The binder covered a patch of β-sheet on a thioesterase domain-containing protein from Alphaproteobacteria, where exposed hydrophobic side chains lay among polar and charged ones, next to a loop of glycines and basic residues. All structures and outcomes here were computed, and none was checked by experiment.

Target sequence: MSAQDGRPDIPAPFNALLGVRFVSWSGGKAELRLPIGRDHLNGAFSVHGGVYATMLDNAVTFCASYAGDGRPGHRCLTLSLTTSFVAPAAEGDTLTARARIVGGGRKLVFVQGEIFNQDGHHLAHGDAVIKRLAPPS

Starting design, an 83-residue minibinder: MEEKLEKLRKYLEALEKGDTGVLKEAIVVLNEAIKELAKEDPKQAKFFEQALRVVSNNGDIEDFIELVERMIKELEEIIERNR

Computed backbone of the complex, before any changes:
């Protein structure tokens, strides 16, 4: 999959460390993917809760940052993310995070995110308040 | 609901003029408005509650002003819908 217009070509360091892949970005929606390897696991060899939270944070932030095809995204700050962990995942699974804008305004954006595995099973849910920052001068 | 809407409009106007002395009262009324919104749209009310918790503590008055503006619009839409 080629890089999408208007998004960074270089992943953020934490996303690069985890292996998070950008899938799509459009008005009010975003989708990310993460193949699960050994380094994503907790001590019980299930996917770490922090991995779910990171995927949700990325999905809701990319969702809120969309500024139009071919445009640089808004810089965004997550003010609050609440996470519900619904089901576990294991090494070899592929997680898909999807986010959509559900309310708010220009500056404060309300975003919902969901994580599914490769079989479409719901794994986690997140509700976020995202602040769009002013462009740098 | 209409009582809360009028109070929020009054506080918004004061805050936009730089009168931060109304901030504590405005937070109280916004919390009450969130409870009324929850009767009509519990999902949006949860987002406002989440936002207010952070915004009331971060010291950025402009964030709070936008949250009040968005609540006013939500209440106006509910009142119009229920006519």
């Amino acid at each position: 999959m080629s890089a999408q217009d208007g998004r960074p070509d270089i992943p953020a360091p934490f996303n690069a460390l985890l292996g998070v892949r950008f899938v799509s970005w459009s008005g009010g929606k975003a989708e990310l993917r993460l193949p699960i390897g050994r380094d994503h696991l907790n001590g019980a060899f299930s996917v770490h809760g922090g991995v779910y939270a990171t995927m949700l944070d990325n999905a809701v932030t990319f969702c809120a940052s969309y500024a139009g095809d071919g445009r640089p995204g808004h810089r965004c700050l997550t003010l609050s993310l609440t996470t519900s962990f619904v089901a576990p995942a294991a090494e070899g699974d592929t997680l898909t995070a999807r986010a959509r804008i559900v309310g708010g305004g220009r500056k404060l954006v309300f975003v919902q995110g969901e994580i599914f595995n490769q079989d479409g099973h719901h794994l986690a849910h997140g509700d976020a308040v995202i602040k769009r920052l002013a462009p740098p001068s | 609901m209409e009582e809360k809407l009028e109070k929020l409009r009054k506080y918004l106007e004061a805050l936009e003029k730089g009168d931060t002395g109304v901030l504590k009262e405005a937070i109280v009324v916004l919390n009450e408005a969130i409870k009324e919104l929850a009767k009509e749209d519990p999902k949006q009310a949860k987002f406002f509650e989440q936002a207010l918790r952070v915004v009331s503590n971060n010291g950025d008055i402009e964030d709070f002003i936008e949250l009040v503006e968005r609540m006013i619009k939500e209440l106006e839409e509910i009142i119009e819908r229920n006519r």

Two binder helices met this surface. Helix 3 lay across the sheet, against target Leu79, Ser80, Val102, Phe110, Asp127 and Val129, while helix 4 reached the target's Gly104 to Lys107 loop, Leu108 and Lys131. A script chose the mutations, and each variant was built on and compared with the incumbent, the best design up to that point.

R70Q replaced a helix 4 arginine that had rested against target Gly104 and Gly105. The variant ranked higher and became the incumbent. Binder Gln70 kept both glycine contacts, packed against target Leu108 and hydrogen-bonded to its backbone, while binder Phe47 picked up target Ala128. A shorter, neutral amide probably suited the exposed backbone beside this positively charged loop.

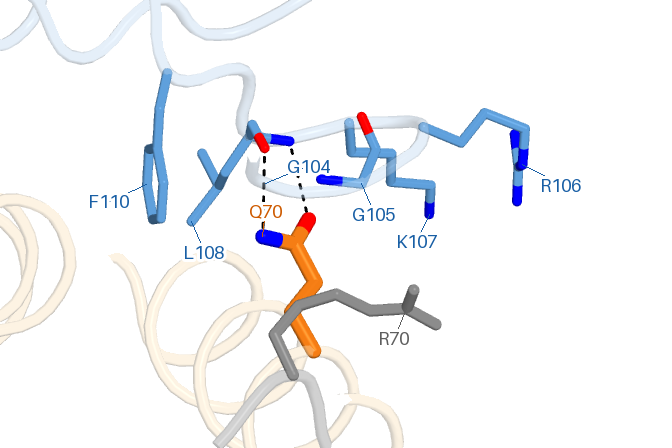
R70Q beside target Gly104, Gly105 and Leu108, with the old side chain in gray, the new one in orange and target residues in blue. In every panel, a dashed line is a polar contact in that particular model; only those that persist from model to model count as bonds in the text.

In Q44E+D63M+E66Q, the binder gave up Gln44, hydrogen-bonded to the backbone of target Val102; Asp63, salt-bridged to target Lys131; and Glu66, lying against target Lys107 and Leu108. It ranked far lower. The binder could no longer be placed with confidence. Removing two acids near target lysines was a plausible cause, though no single mutation could be blamed.

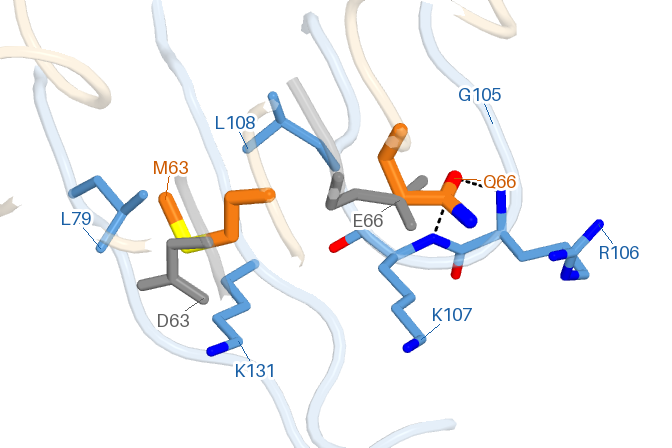
E66Q and D63M, with target Lys107, Leu108 and Lys131.

F47L changed a helix 3 residue whose ring had touched target Val102, Phe110, Val111, Asp127 and Ala128. The mutation was predicted to weaken binding greatly. Leucine retained only target Phe110 and Asp127, so the likely cost was reduced coverage of the sheet, with nothing in this variant to make up for it.

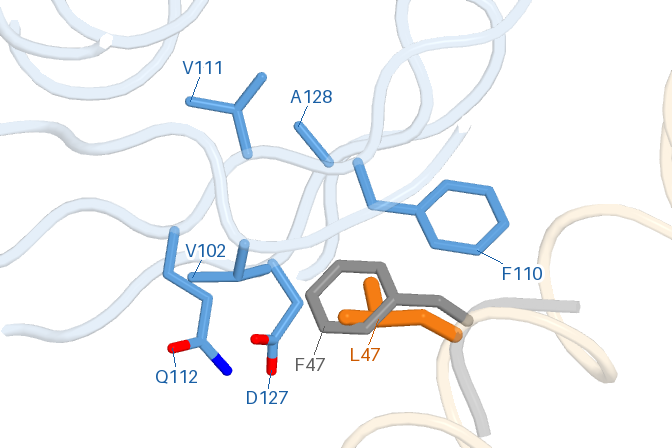
F47L among target Val102, Phe110, Val111, Asp127 and Ala128.

F47Y+A51F+E66L altered the same binder phenylalanine along with Ala51, which had sat against target Val129, and Glu66, the neighbor of target Lys107 and Leu108. This combination ranked much worse, and no reliable pose emerged. A bulky ring in place of a small interface alanine may have kept helix 3 from settling on the sheet, but that effect was not isolated.

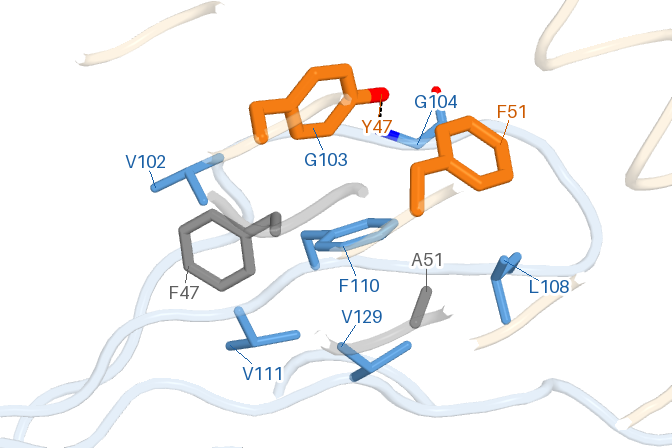
F47Y and A51F, with target Val102, Phe110 and Val129.

K43V+F47L+N58R ran along helix 3. Binder Lys43 had only grazed target Gln112, Phe47 had spread across the sheet around target Phe110, and Asn58 had no consistent partner. The variant ranked better, and all three mutations were carried forward.

Binder Val43 lightly touched target Val102 and Gln112, Leu47 again met just target Phe110 and Asp127, and Arg58 reached target Leu79 despite the nearby positive charge of target Lys131. Elsewhere, binder Lys46 gained a salt bridge to target Asp127, binder Gln50 packed against that same aspartate, and binder Val54 met target Ser80. Since F47L alone had been so costly, one or both companions apparently compensated, perhaps by letting the helix engage more of its length.

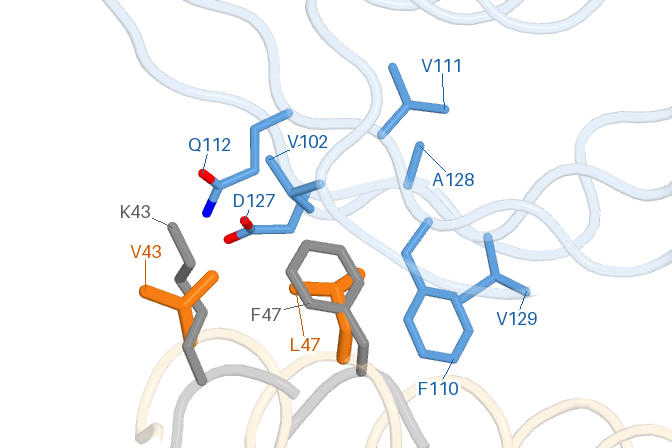
F47L and K43V near target Val102, Phe110, Gln112 and Asp127.

V55T put a hydroxyl on a helix 3 residue that had just brushed target Leu108. The ranking hardly moved, and the incumbent stayed. Threonine made the same faint contact, as might be expected from a side chain of similar shape at the margin of the interface.

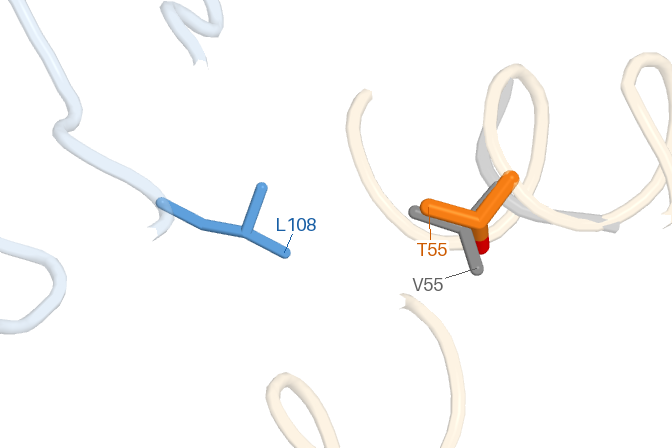
V55T next to target Leu108.

Q50W replaced a helix 3 glutamine that had hydrogen-bonded to target Ser80 and the backbone of target Asp127, while packing against both and against target Val129. It was predicted to be very harmful. Tryptophan merely skimmed target Ser80, Thr82 and Val129, and other contacts went too, including binder Lys46's salt bridge. The indole probably could neither reproduce the amide's hydrogen bonds nor fit without disturbing its neighbors.

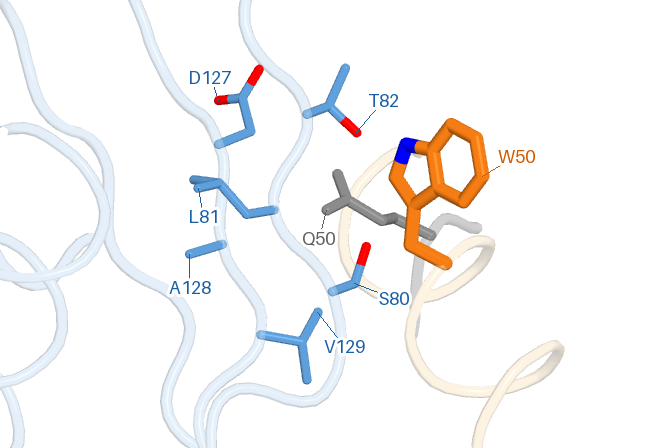
Q50W with target Ser80, Thr82, Asp127 and Val129.

V43P+F48L+E66D changed binder Val43, in light contact with target Val102 and Gln112; Phe48, set against target Phe110; and Glu66, alongside target Lys107 and Leu108. The result ranked far below the incumbent. Binder Pro43 had no lasting contact, Leu48 still met target Phe110, and Asp66 reached only target Lys107. Binder Gln44 also traded its backbone hydrogen bond for packing against target Phe110. Proline may have distorted helix 3, and the shorter acid may have added to the loss.

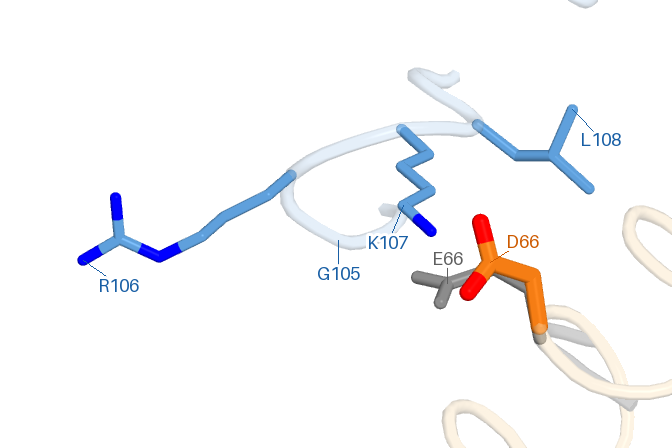
E66D beside target Arg106, Lys107 and Leu108.

Q44N+E66I+E74K involved binder Gln44, bonded to the backbone of target Val102; Glu66, still against target Lys107 and Leu108; and Glu74, a helix 4 residue without a steady target contact. Predicted to strengthen binding, this variant took over as the incumbent.

Binder Asn44 hydrogen-bonded to the backbones of both target Val102 and Gly104, Ile66 kept the glutamate's partners, and Lys74 remained unengaged. Binder Gln70 lost its packing with target Gly104 and a backbone bond to target Gly105. A more hydrophobic neighbor for target Leu108 may have helped, as may the asparagine's bonding, but their shares could not be separated.

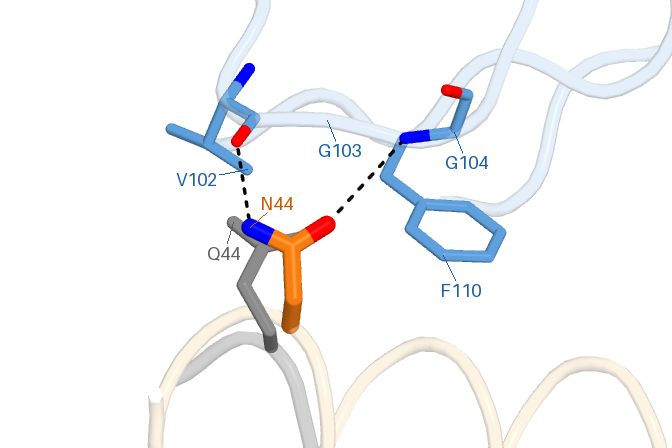
Q44N with target Val102, Gly103, Gly104 and Phe110.

L67M exchanged a helix 4 leucine that had leaned on target Leu108. It was predicted to be harmless but brought no gain, so leucine stayed. Methionine touched the same residue only faintly, suggesting that this spot tolerated somewhat looser hydrophobic packing.

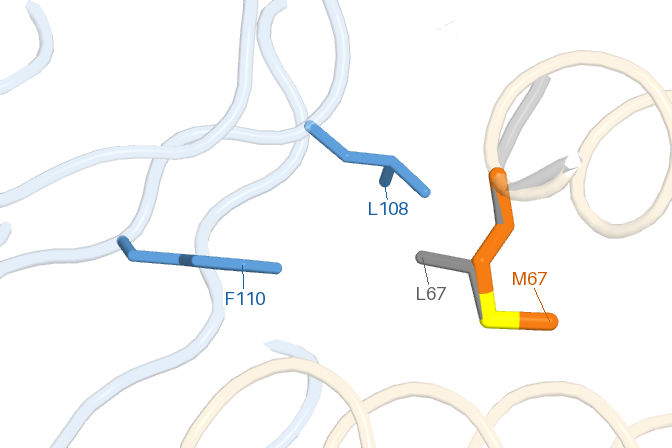
L67M near target Leu108 and Phe110.

F48E+Q50S+R58F took out binder Phe48, the partner of target Phe110; Gln50, with its bonds to target Ser80 and Asp127; and Arg58, which lay on target Leu79. The variant ranked much lower. Binder Glu48 stayed against target Phe110, Ser50 scarcely reached the sheet, and Phe58 found no stable contact. Serine was probably too short to replace glutamine, and a carboxylate was likely a poor match for an aromatic surface. Binder Gln70 regained its lost glycine contacts, evidently not enough to compensate.

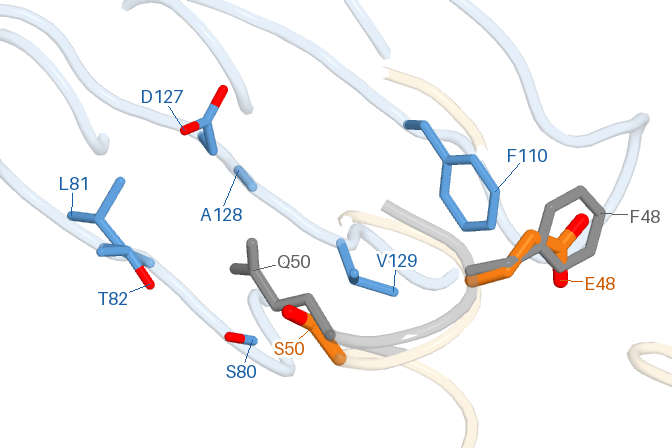
Q50S and F48E, with target Ser80, Phe110, Asp127 and Val129.

With L47Y+D60E+L67K, the affected binder residues were Leu47, on target Phe110 and Asp127; the loop residue Asp60, just within reach of target Lys131; and Leu67, on target Leu108. The set was predicted to be severely harmful. No trustworthy pose was available to explain why, though tyrosine might have crowded the sheet, and lysine brought a positive charge to a hydrophobic spot near the target's basic loop.

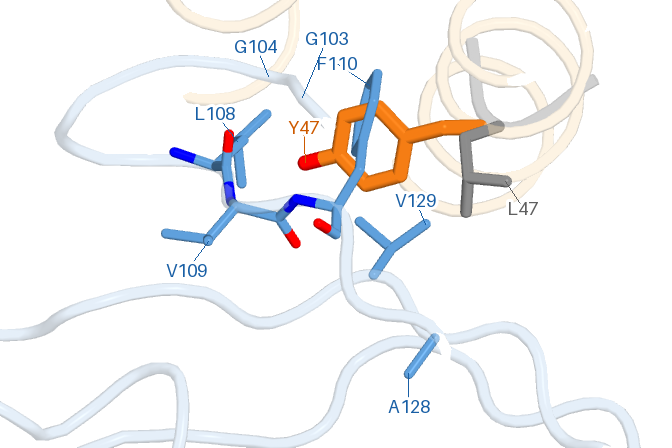
L47Y, with the variant laid onto the earlier design's pose, near target Leu108, Phe110 and Val129.

K46R swapped the helix 3 lysine that had formed a salt bridge with target Asp127. The variant ranked about level with the incumbent and was not adopted. Arginine made the same bridge, so the charge seemed to matter more than the group carrying it.

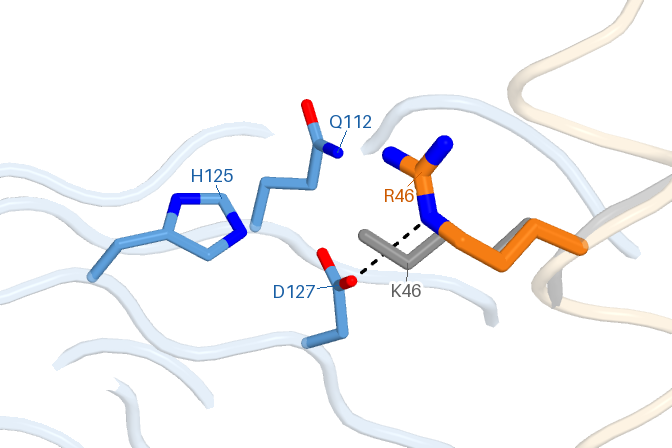
K46R with target Gln112, His125 and Asp127.

N44H+L47Q+D63E replaced binder Asn44, bonded to the target backbone at Val102 and Gly104; Leu47, against target Phe110 and Asp127; and Asp63, paired with target Lys131. Binding was predicted to weaken sharply. Binder His44 kept the bond to target Val102 but not Gly104, Gln47 lay on target Val102 and Phe110, and Glu63 preserved its salt bridge, while binder Lys46 lost its own. A polar amide on the hydrophobic middle of the sheet was a reasonable suspect, although it was not tested alone.

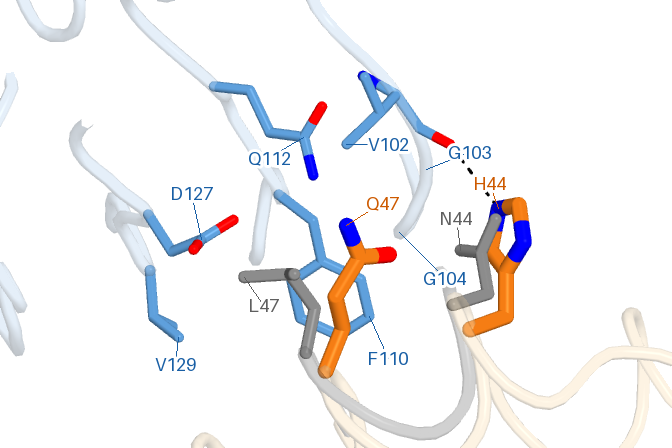
L47Q and N44H among target Val102, Gly104, Phe110 and Asp127.

L47M+F48M+L67F exchanged one hydrophobic side chain for another at binder Leu47 and Phe48, both on target Phe110, and at binder Leu67, on target Leu108. It ranked lower. The new residues kept their predecessors' partners, and Met47 added target Ala128, but binder Asn44 lost its bond to target Val102 and binder Arg58 left target Leu79. Different shapes in the center may have shifted contacts at both ends of the helix 3 interface.

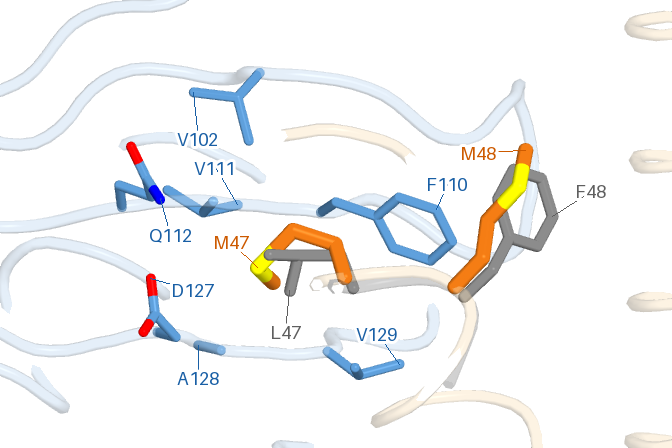
L47M and F48M, with target Phe110, Asp127 and Ala128.

D63E, on its own, lengthened the helix 4 acid paired with target Lys131. Predicted binding was essentially unchanged, and aspartate was retained. Glutamate maintained both the packing and the salt bridge, which suggested that the drop with N44H+L47Q+D63E had come mainly from the other mutations.

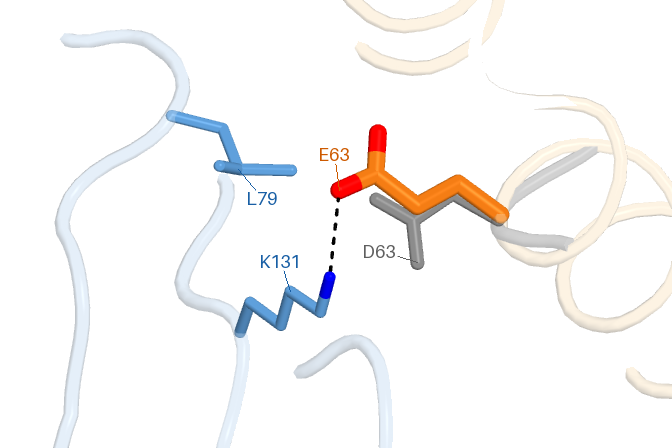
D63E beside target Leu79 and Lys131.

N44S+Q50V+I66V shortened three binder residues: Asn44, bonded to target Val102 and Gly104; Gln50, bonded to target Ser80 and Asp127; and Ile66, against target Lys107 and Leu108. This variant ranked far worse. Binder Ser44 only brushed target Phe110, Val50 held on to target Val129 alone, and Val66 kept both partners. As with Q50W, binder Lys46 lost its salt bridge and binder Val54 left target Ser80, pointing to the missing glutamine as a likely contributor.

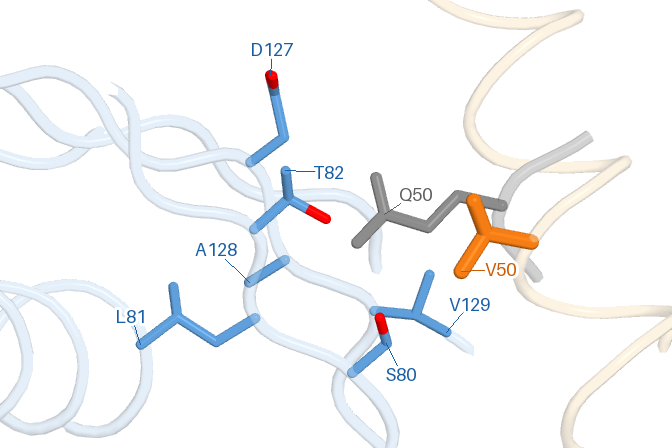
Q50V with target Ser80, Asp127 and Val129.

N44V removed the binder amide that had hydrogen-bonded to the backbones of target Val102 and Gly104. It ranked about the same, leaving the incumbent in place. Valine made neither bond and instead packed against target Phe110, so either the new hydrophobic contact offset the loss or those bonds had contributed little.

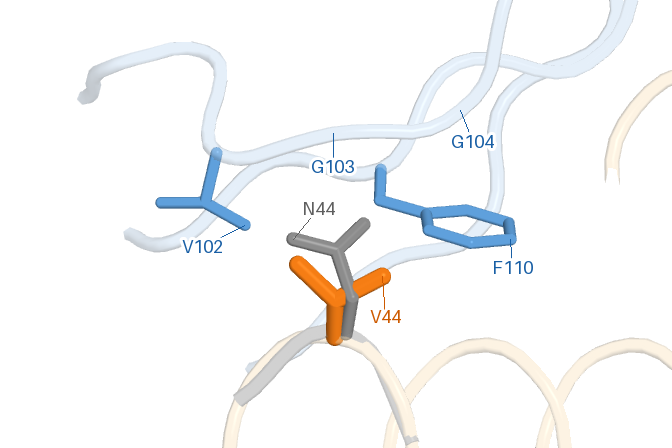
N44V near target Val102, Gly104 and Phe110.

The best design overall carried K43V+Q44N+F47L+N58R+E66I+R70Q+E74K. It ranked far higher than the starting design, and its interface was predicted with confidence.

Final sequence: MEEKLEKLRKYLEALEKGDTGVLKEAIVVLNEAIKELAKEDPVNAKLFEQALRVVSNRGDIEDFIILVEQMIKKLEEIIERNR

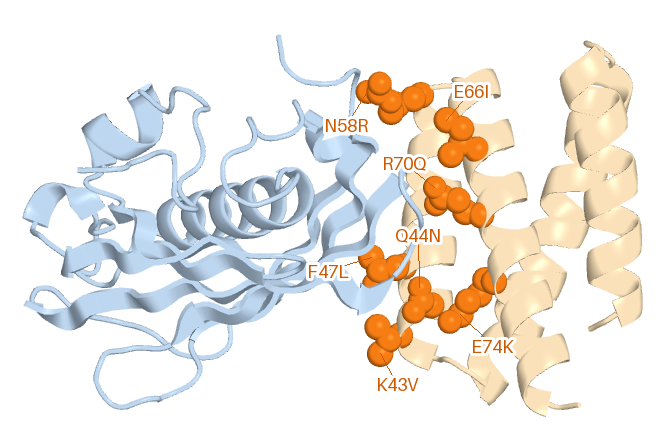
The whole final complex, with the target in pale blue, the binder in pale orange and side chains that differ from the start as orange spheres.

Taken together, the predictions favored a binder with a well-fitted hydrophobic center and polar partners around it. On helix 3, Leu47, Phe48, a small Ala51 and Val54 covered target Phe110, Val129 and Leu79, flanked by binder Val43 and Arg58. Leucine at binder position 47 was favored only when it arrived with those two flanking residues. Binder Gln50, hydrogen-bonding to target Ser80 and the backbone of target Asp127, was the clearest polar requirement, since every variant that replaced it ranked far lower. Binder position 44 accepted either a backbone-bonding asparagine or a hydrophobic valine.

The favored designs also had a positive side chain at binder position 46 for target Asp127 and an acid at binder position 63 for target Lys131, with some freedom of length in each. On helix 4, they surrounded target Leu108 with Ile66, leucine or methionine at position 67, and a backbone-bonding Gln70. Besides replacing binder Gln50, the changes to avoid were tyrosine or glutamine at position 47, charge at 48 or 67, bulk at 51 and proline at 43, though each of these was seen only alongside other mutations.